Q: What is the target?

A: It is a bacterial C40 family peptidase. Every structure and outcome discussed here is a computed prediction, with no experimental confirmation.

Q: The target sequence is: MRQKAASSLTLQQCRINLPRTAQQQYDVTQHIPLSEAQAGDLVFFHSTYNAGSYITHVGIYLGNNRMFHAGDPIGYADLTSPYWQQHLVGAGRIKQ

The starting nanobody is: EVQLVESGGGLVQAGGSLRLSCVASGIPFRDFFLAWYRQPPGNERDWVATILFDFTATADSVKGRFTVSRDNAKNTLYLQMNSLEPEDTATYYCWDFINGIWGQGTLVTVSS

Structure prediction before any mutation:
Amino acid sequence: MRQKAASSLTLQQCRINLPRTAQQQYDVTQHIPLSEAQAGDLVFFHSTYNAGSYITHVGIYLGNNRMFHAGDPIGYADLTSPYWQQHLVGAGRIKQ
Amino acid sequence: EVQLVESGGGLVQAGGSLRLSCVASGIPFRDFFLAWYRQPPGNERDWVATILFDFTATADSVKGRFTVSRDNAKNTLYLQMNSLEPEDTATYYCWDFINGIWGQGTLVTVSS
Repeated sequence: MRQKAASSLTLQQCRINLPRTAQQQYDVTQHIPLSEAQAGDLVFFHSTYNAGSYITHVGIYLGNNRMFHAGDPIGYADLTSPYWQQHLVGAGRIKQ
Repeated sequence: EVQLVESGGGLVQAGGSLRLSCVASGIPFRDFFLAWYRQPPGNERDWVATILFDFTATADSVKGRFTVSRDNAKNTLYLQMNSLEPEDTATYYCWDFINGIWGQGTLVTVSS
């Protein structure tokens, strides 16, 4: 599969690049427990697919145990679900 | 190199409207996972709205008043702000989740 962004926007290109981006964002954000997260903080996950990095997925925390993320499908997820609980690492606050 | 440049800020009276722009360069805009944040004077940056492809989410505090959209031909993300209130006064920033990059910000001042 060609992964050149110039040809089109695709979910596959976004998903293929997410592990490096998620790990990079985890590395540079202030880590906090989900219980202290606020809307707009990032939430991080491990092992959502077979990747070479610890952090494999990231979303935007919306409050009330909900996130918006580039999943399949793109959209909202309930963080109380067993799947997301099993993979949760924590939240991260974007620094200025 | 990826860069984000915000514009469109200014002084507006309460009840008014503004449209902010964030122009992205360095890679085709369509791959951008982008957001608007705002920083009120003396406060931390607060999330405002996010777009990924054609899907959007907005903070409850601005839902129904602010709309995020994009123009892929111009590599531009927009924030349409209607029914502005003094509490919307802030520096507005564009954020790229893929590359971890902020823009420099554009100031919006809403007077009563």

Where do they meet?

A: Numbering runs sequentially along each chain, not by an antibody scheme. The site is largely hydrophobic. The binder's CDR2 covers target F68, I74 and Y76, while CDR1 and CDR3 meet at target I60. Its framework reaches target G40, L62 and I94 through Q96.

Q: What does R30I+T50M do?

A: It is predicted to destabilize the complex. In the starting binder, R30 in CDR1 has no steady partner, while T50 in CDR2 rests against target F68. Methionine may crowd that spot, but the candidate cannot be placed reliably, and neither change is isolated.

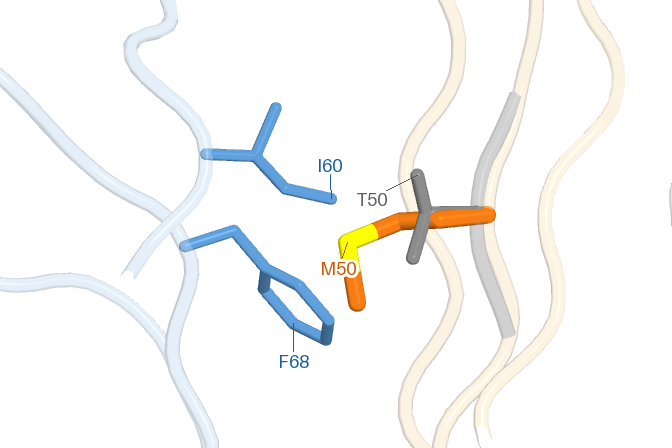
T50M overlaid on the earlier pose near target I60 and F68, with the old side chain gray, the new one orange and target residues blue. Each close-up shows one of several predicted models, with close polar atoms joined by dashes; only those that persist from model to model count as bonds in the text.

Q: And F53Y?

A: Predicted binding is about the same, so F53 stays. This CDR2 ring touches target T10, L11, C14 and I74, whereas tyrosine touches target L9 and C14. Either aromatic seems acceptable.

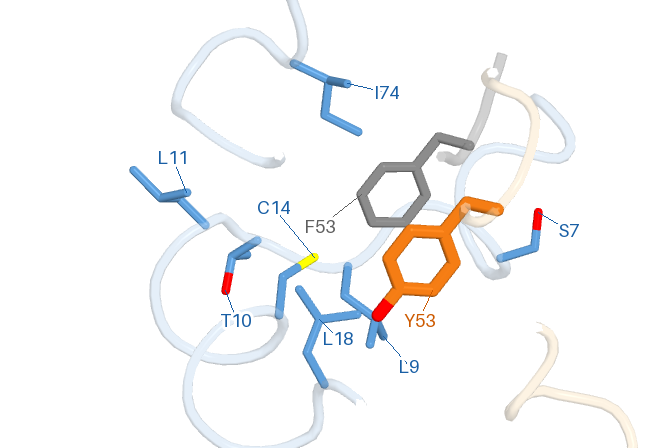
F53Y with target L9, T10, L11, C14 and I74.

Q: What about F33W?

A: This candidate is predicted to bind more tightly and becomes the running best. In CDR1, phenylalanine meets only target I60, while tryptophan also reaches target F68, H69 and A70 as the binder shifts. The larger ring probably covers the hydrophobic surface more fully.

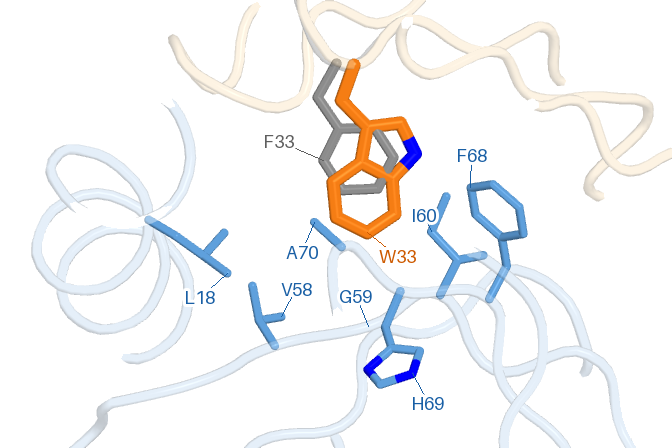
F33W with target I60, F68, H69 and A70.

Q: On that background, how does F55Y+A57W+F97L fare?

A: It is predicted to bind far more weakly. In the running best, F55 contacts target I74, and A57 contacts target F68 and Y76. Binder F97 lies against target L42, V58 and I60, its backbone hydrogen-bonded to target Q25. No dependable arrangement emerges afterward, perhaps through crowding at 57 or loss of the ring at 97.

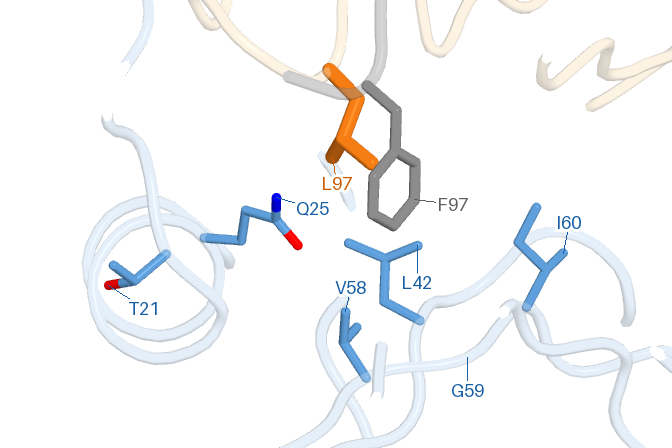
F97L with target Q25, L42, V58 and I60.

Q: What happens with W95L+I98Q?

A: The pair is predicted to destabilize the complex. In CDR3, W95 contacts target Q25 and I94, and the I98 backbone hydrogen-bonds to target T21. Afterward the binder shifts, with leucine meeting target L18 and glutamine grazing target R20. New CDR3 contacts with target L18 apparently fail to compensate.

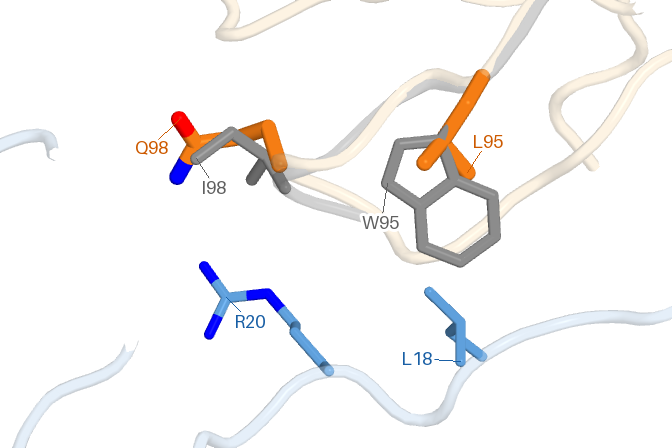
W95L+I98Q near target L18 and R20, with the old binder overlaid on the new pose.

Q: And F55R+A57V?

A: These changes are predicted to stabilize the complex, and both carry forward. Arginine keeps phenylalanine's contact with target I74 and adds a hydrogen bond to that residue's backbone. Valine keeps alanine's contacts with target F68 and Y76 and adds target L62. Either the polar bond or the fuller packing could explain the gain.

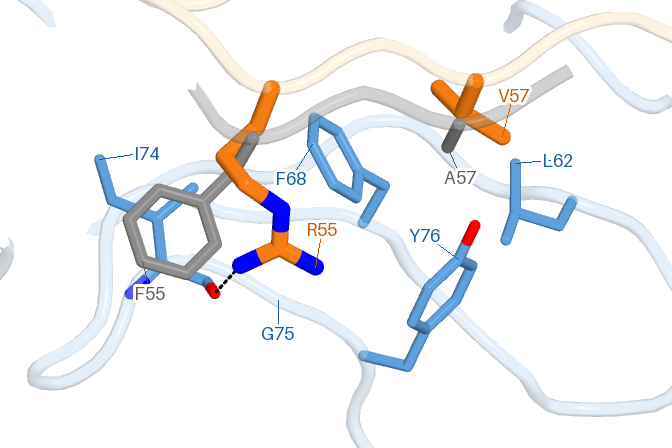
F55R+A57V with target L62, F68, I74 and Y76.

Q: What does V57W do?

A: It is predicted to destabilize the complex greatly. Valine fits against target L62, F68 and Y76, while tryptophan leaves the binder without a credible placement. The space is probably too small for it.

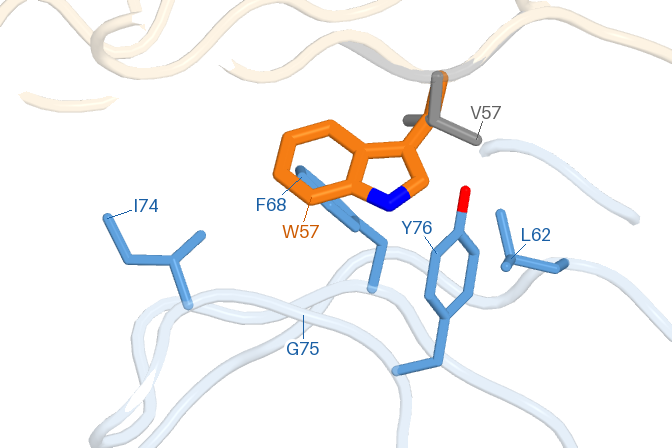
V57W overlaid on the earlier pose near target L62, F68 and Y76.

Q: How about L52N?

A: The candidate is predicted to bind much more weakly. Leucine in CDR2 lies against target A70 and I74, and asparagine yields no reliable complex. Burying a polar amide against these nonpolar side chains is likely costly.

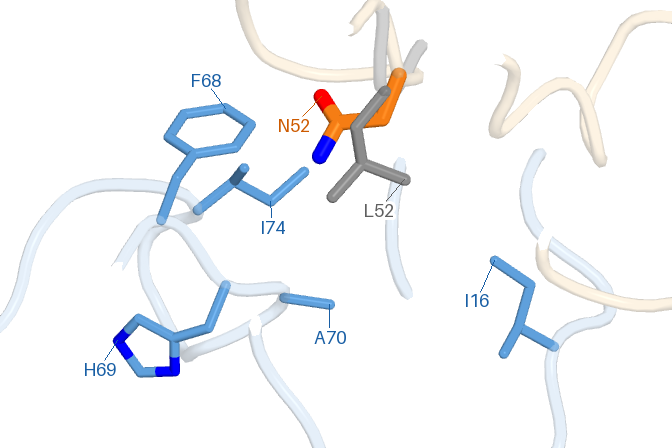
L52N overlaid on the earlier pose near target A70 and I74.

Q: And W33L+I98T+G100R?

A: Far weaker binding is predicted. In the running best, W33 now contacts target I16 and L18, I98 contacts target I16, and G100 brushes target Q25. The candidate's contacts are uncertain. Losing the large ring or adding bulk at glycine could each contribute.

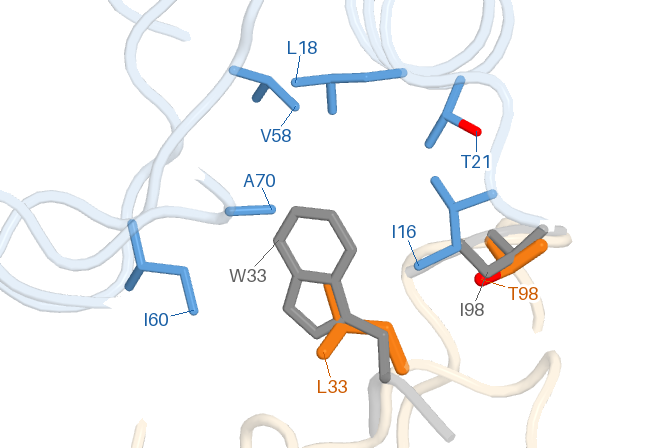
W33L+I98T overlaid on the earlier pose near target I16, L18 and T21.

Q: What comes of R30S+I98D?

A: Predicted stability is essentially unchanged, and neither change is kept. Serine gives up arginine's faint contacts with target Q13 and C14. As the binder shifts, aspartate trades isoleucine's packing against target I16 for glancing contacts with target R15, P19, R20 and Q25. Both positions appear tolerant.

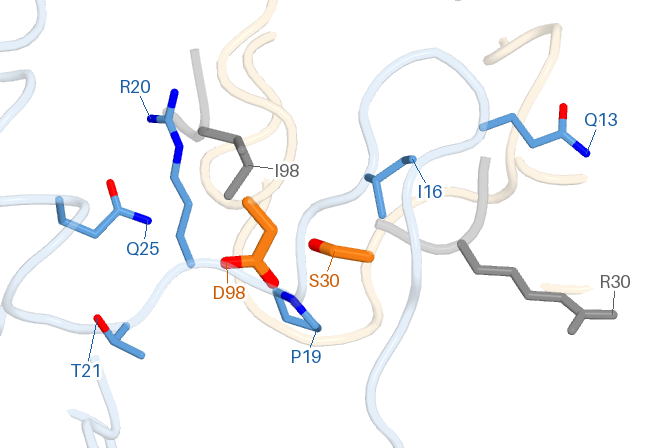
R30S+I98D with target Q13, I16, P19, R20 and Q25.

Q: What about D31F+D54E+F97R?

A: Together they are predicted to destabilize the complex severely, leaving its geometry unresolved. Beforehand, binder D31 only skims target Q13 through I16, and binder D54 has no steady partner. Binder F97 sits against target L42 and I60, so a charge there is the likeliest cause, though it is not isolated.

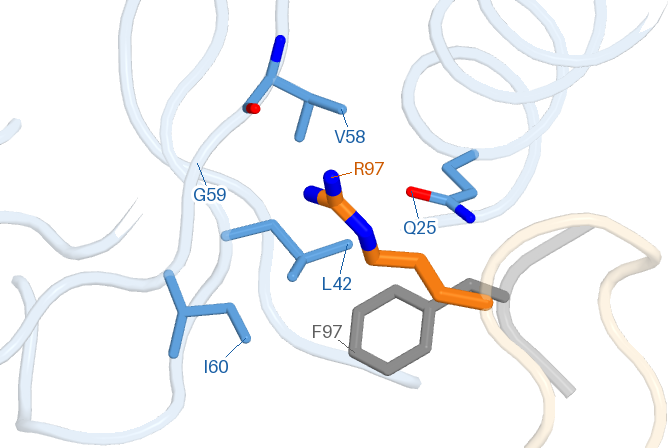
F97R with target Q25, L42, V58 and I60.

Q: And L52F+D54P?

A: This candidate is predicted to bind more weakly. Phenylalanine keeps leucine's contact with target A70 but exchanges target I74 for L18, which binder W33 loses. Proline just grazes target I74, where aspartate had no lasting contact. The ring may compete with W33, or proline may strain the loop.

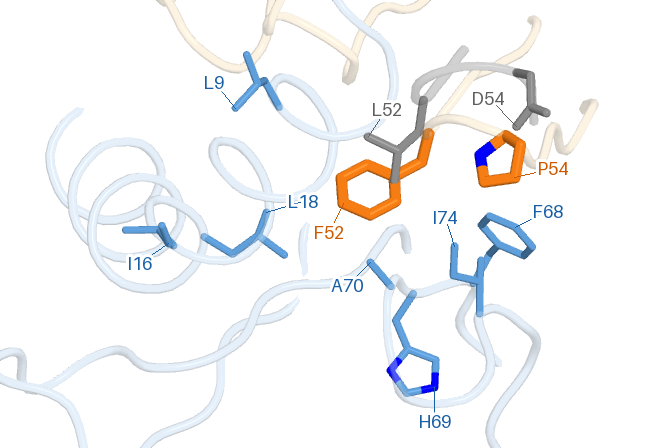
L52F+D54P with target L18, A70 and I74.

Q: How does D31Q+T50N fare?

A: It is predicted to bind far more weakly, with no trustworthy placement. Binder D31 lightly touches target Q13 through I16, while T50 now rests against target I60. Asparagine may suit that nonpolar neighbor less than threonine with its methyl group, but either change could matter.

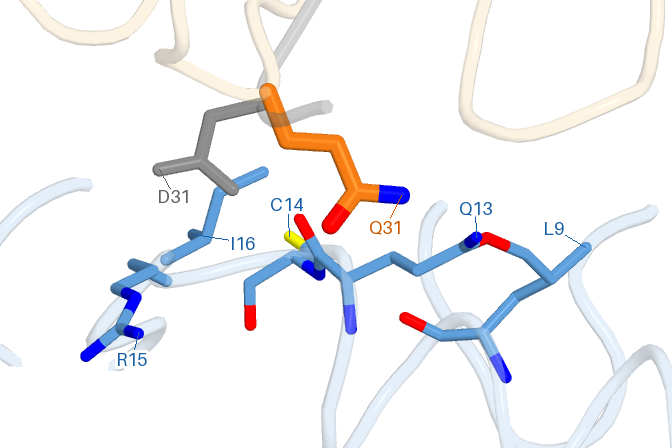
D31Q overlaid on the earlier pose near target Q13, C14, R15 and I16.

Q: What does W33F+T50Y+L52H do?

A: The combination is predicted to destabilize the complex greatly. It replaces W33 against target I16 and L18, T50 against target I60, and L52 against target A70 and I74. The new contacts cannot be assigned, but lost coverage, crowding and added polarity are all plausible causes.

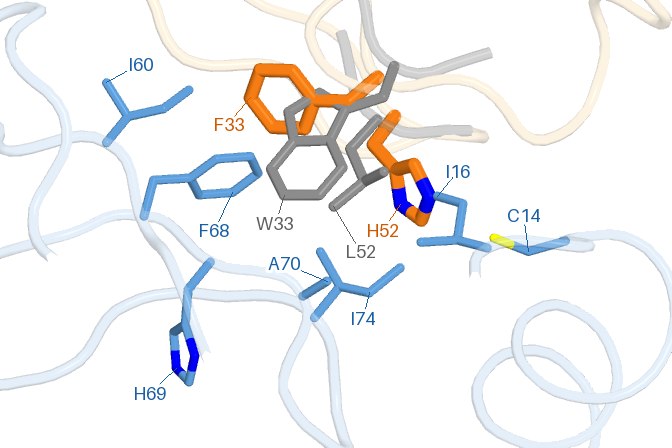
W33F+L52H overlaid on the earlier pose near target I16, I60, A70 and I74.

Q: And G100D?

A: Much weaker binding is predicted, without a settled arrangement. This CDR3 glycine hardly reaches target Q25, so contacts do not explain the result. The loop may need glycine's flexibility or small size.

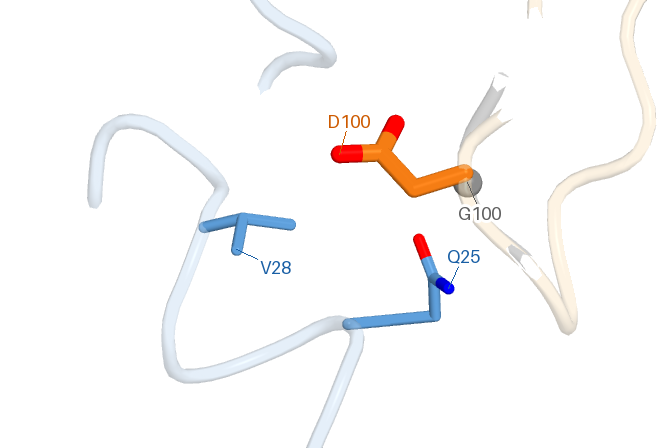
G100D overlaid on the earlier pose near target Q25 and V28.

Q: What about V57N?

A: It is predicted to destabilize the complex sharply. Valine's packing against target L62, F68 and Y76 gives way to an uncertain placement. Asparagine is similar in size, which suggests that polarity is the problem.

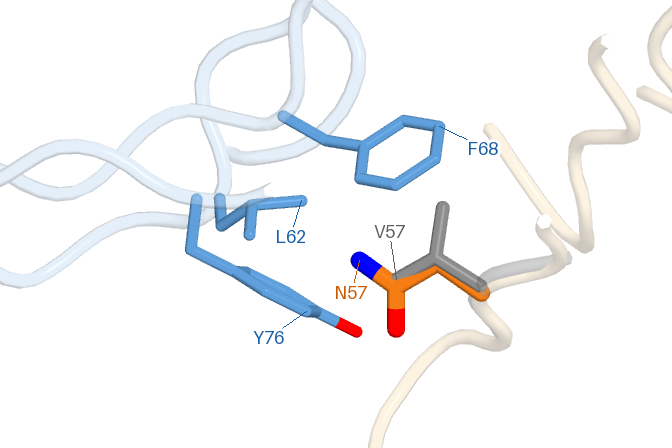
V57N overlaid on the earlier pose near target L62, F68 and Y76.

Q: What happens with P28T+L52I+I98Q?

A: The candidate is predicted to bind far more tightly and becomes the running best. Binder position 28 has no steady contact before or after. Isoleucine retains leucine's contacts with target A70 and I74 and adds target F68 and H69. Glutamine replaces packing against target I16 with a hydrogen bond to target T21. Meanwhile, binder W33 leaves target L18 and gains target L42, G59 and I60. A closer fit and the new bond may both help, but no change can be credited alone.

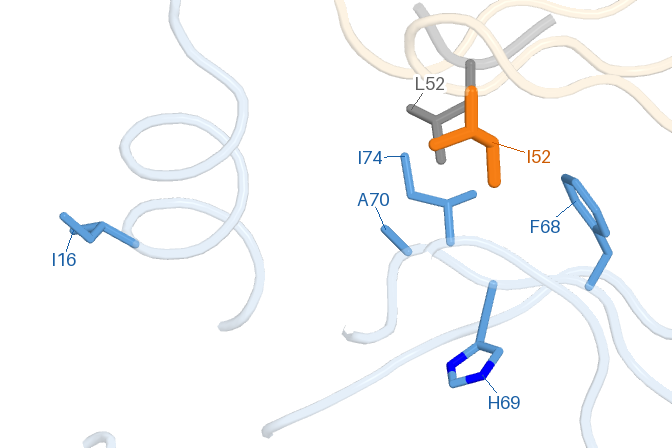
L52I with target F68, H69, A70 and I74.

Q: And D31R?

A: Predicted binding stays about level, so D31 remains. Neither side chain holds a steady target contact, and binder F53 gains one with target C14 to no evident benefit.

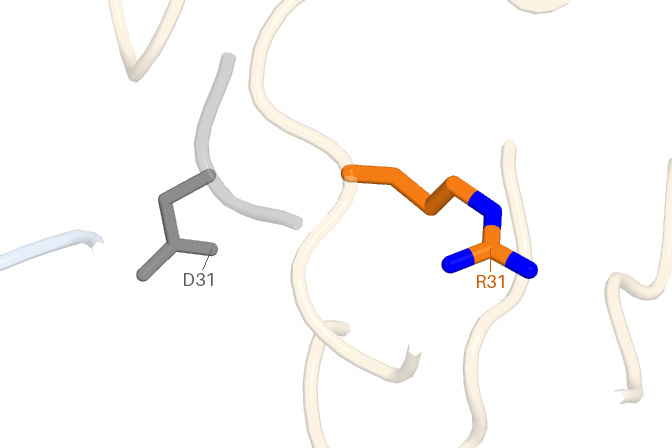
D31R with the old binder overlaid on the new pose and no target residue close enough to draw.

Q: Which design is best overall?

A: The one carrying P28T+F33W+L52I+F55R+A57V+I98Q. It is predicted to bind far more tightly than the start, with a confidently modelled interface.

Its sequence is: EVQLVESGGGLVQAGGSLRLSCVASGITFRDFWLAWYRQPPGNERDWVATIIFDRTVTADSVKGRFTVSRDNAKNTLYLQMNSLEPEDTATYYCWDFQNGIWGQGTLVTVSS

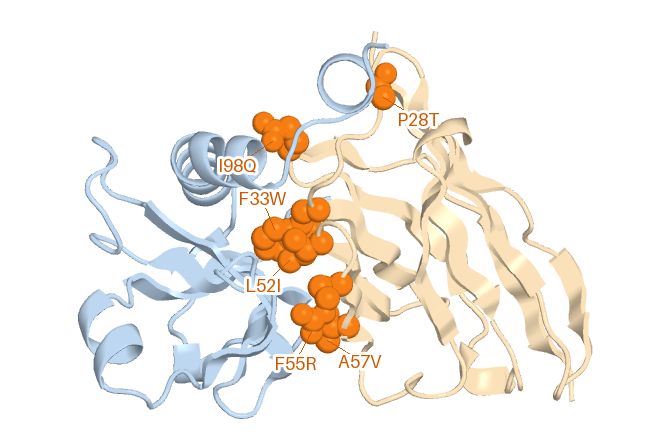
The whole final complex, with the target pale blue, the binder pale orange and side chains that differ from the start as orange spheres.

Q: What does this target want from a binder?

A: The predictions favor hydrophobic packing matched to the available space. That means tryptophan at binder 33 over target L42 and V58 through I60, a branched aliphatic residue at 52 against target A70 and I74, and a small nonpolar one at 57 against target L62, F68 and Y76. Binder W95 and F97 supply further aromatic contacts, as do framework Y37, W47 and W102.

Around this core, the favored design hydrogen-bonds from R55 to the backbone of target I74, from Q98 to target T21, and from the F97 backbone to target Q25. Binder 53 accepts phenylalanine or tyrosine.

The predictions argue against polar asparagine at binder 52 or 57, bulky tryptophan at 57, and aspartate in place of G100. Replacing binder T50, W95 or F97 also looks unfavorable, although that evidence comes only from combined changes.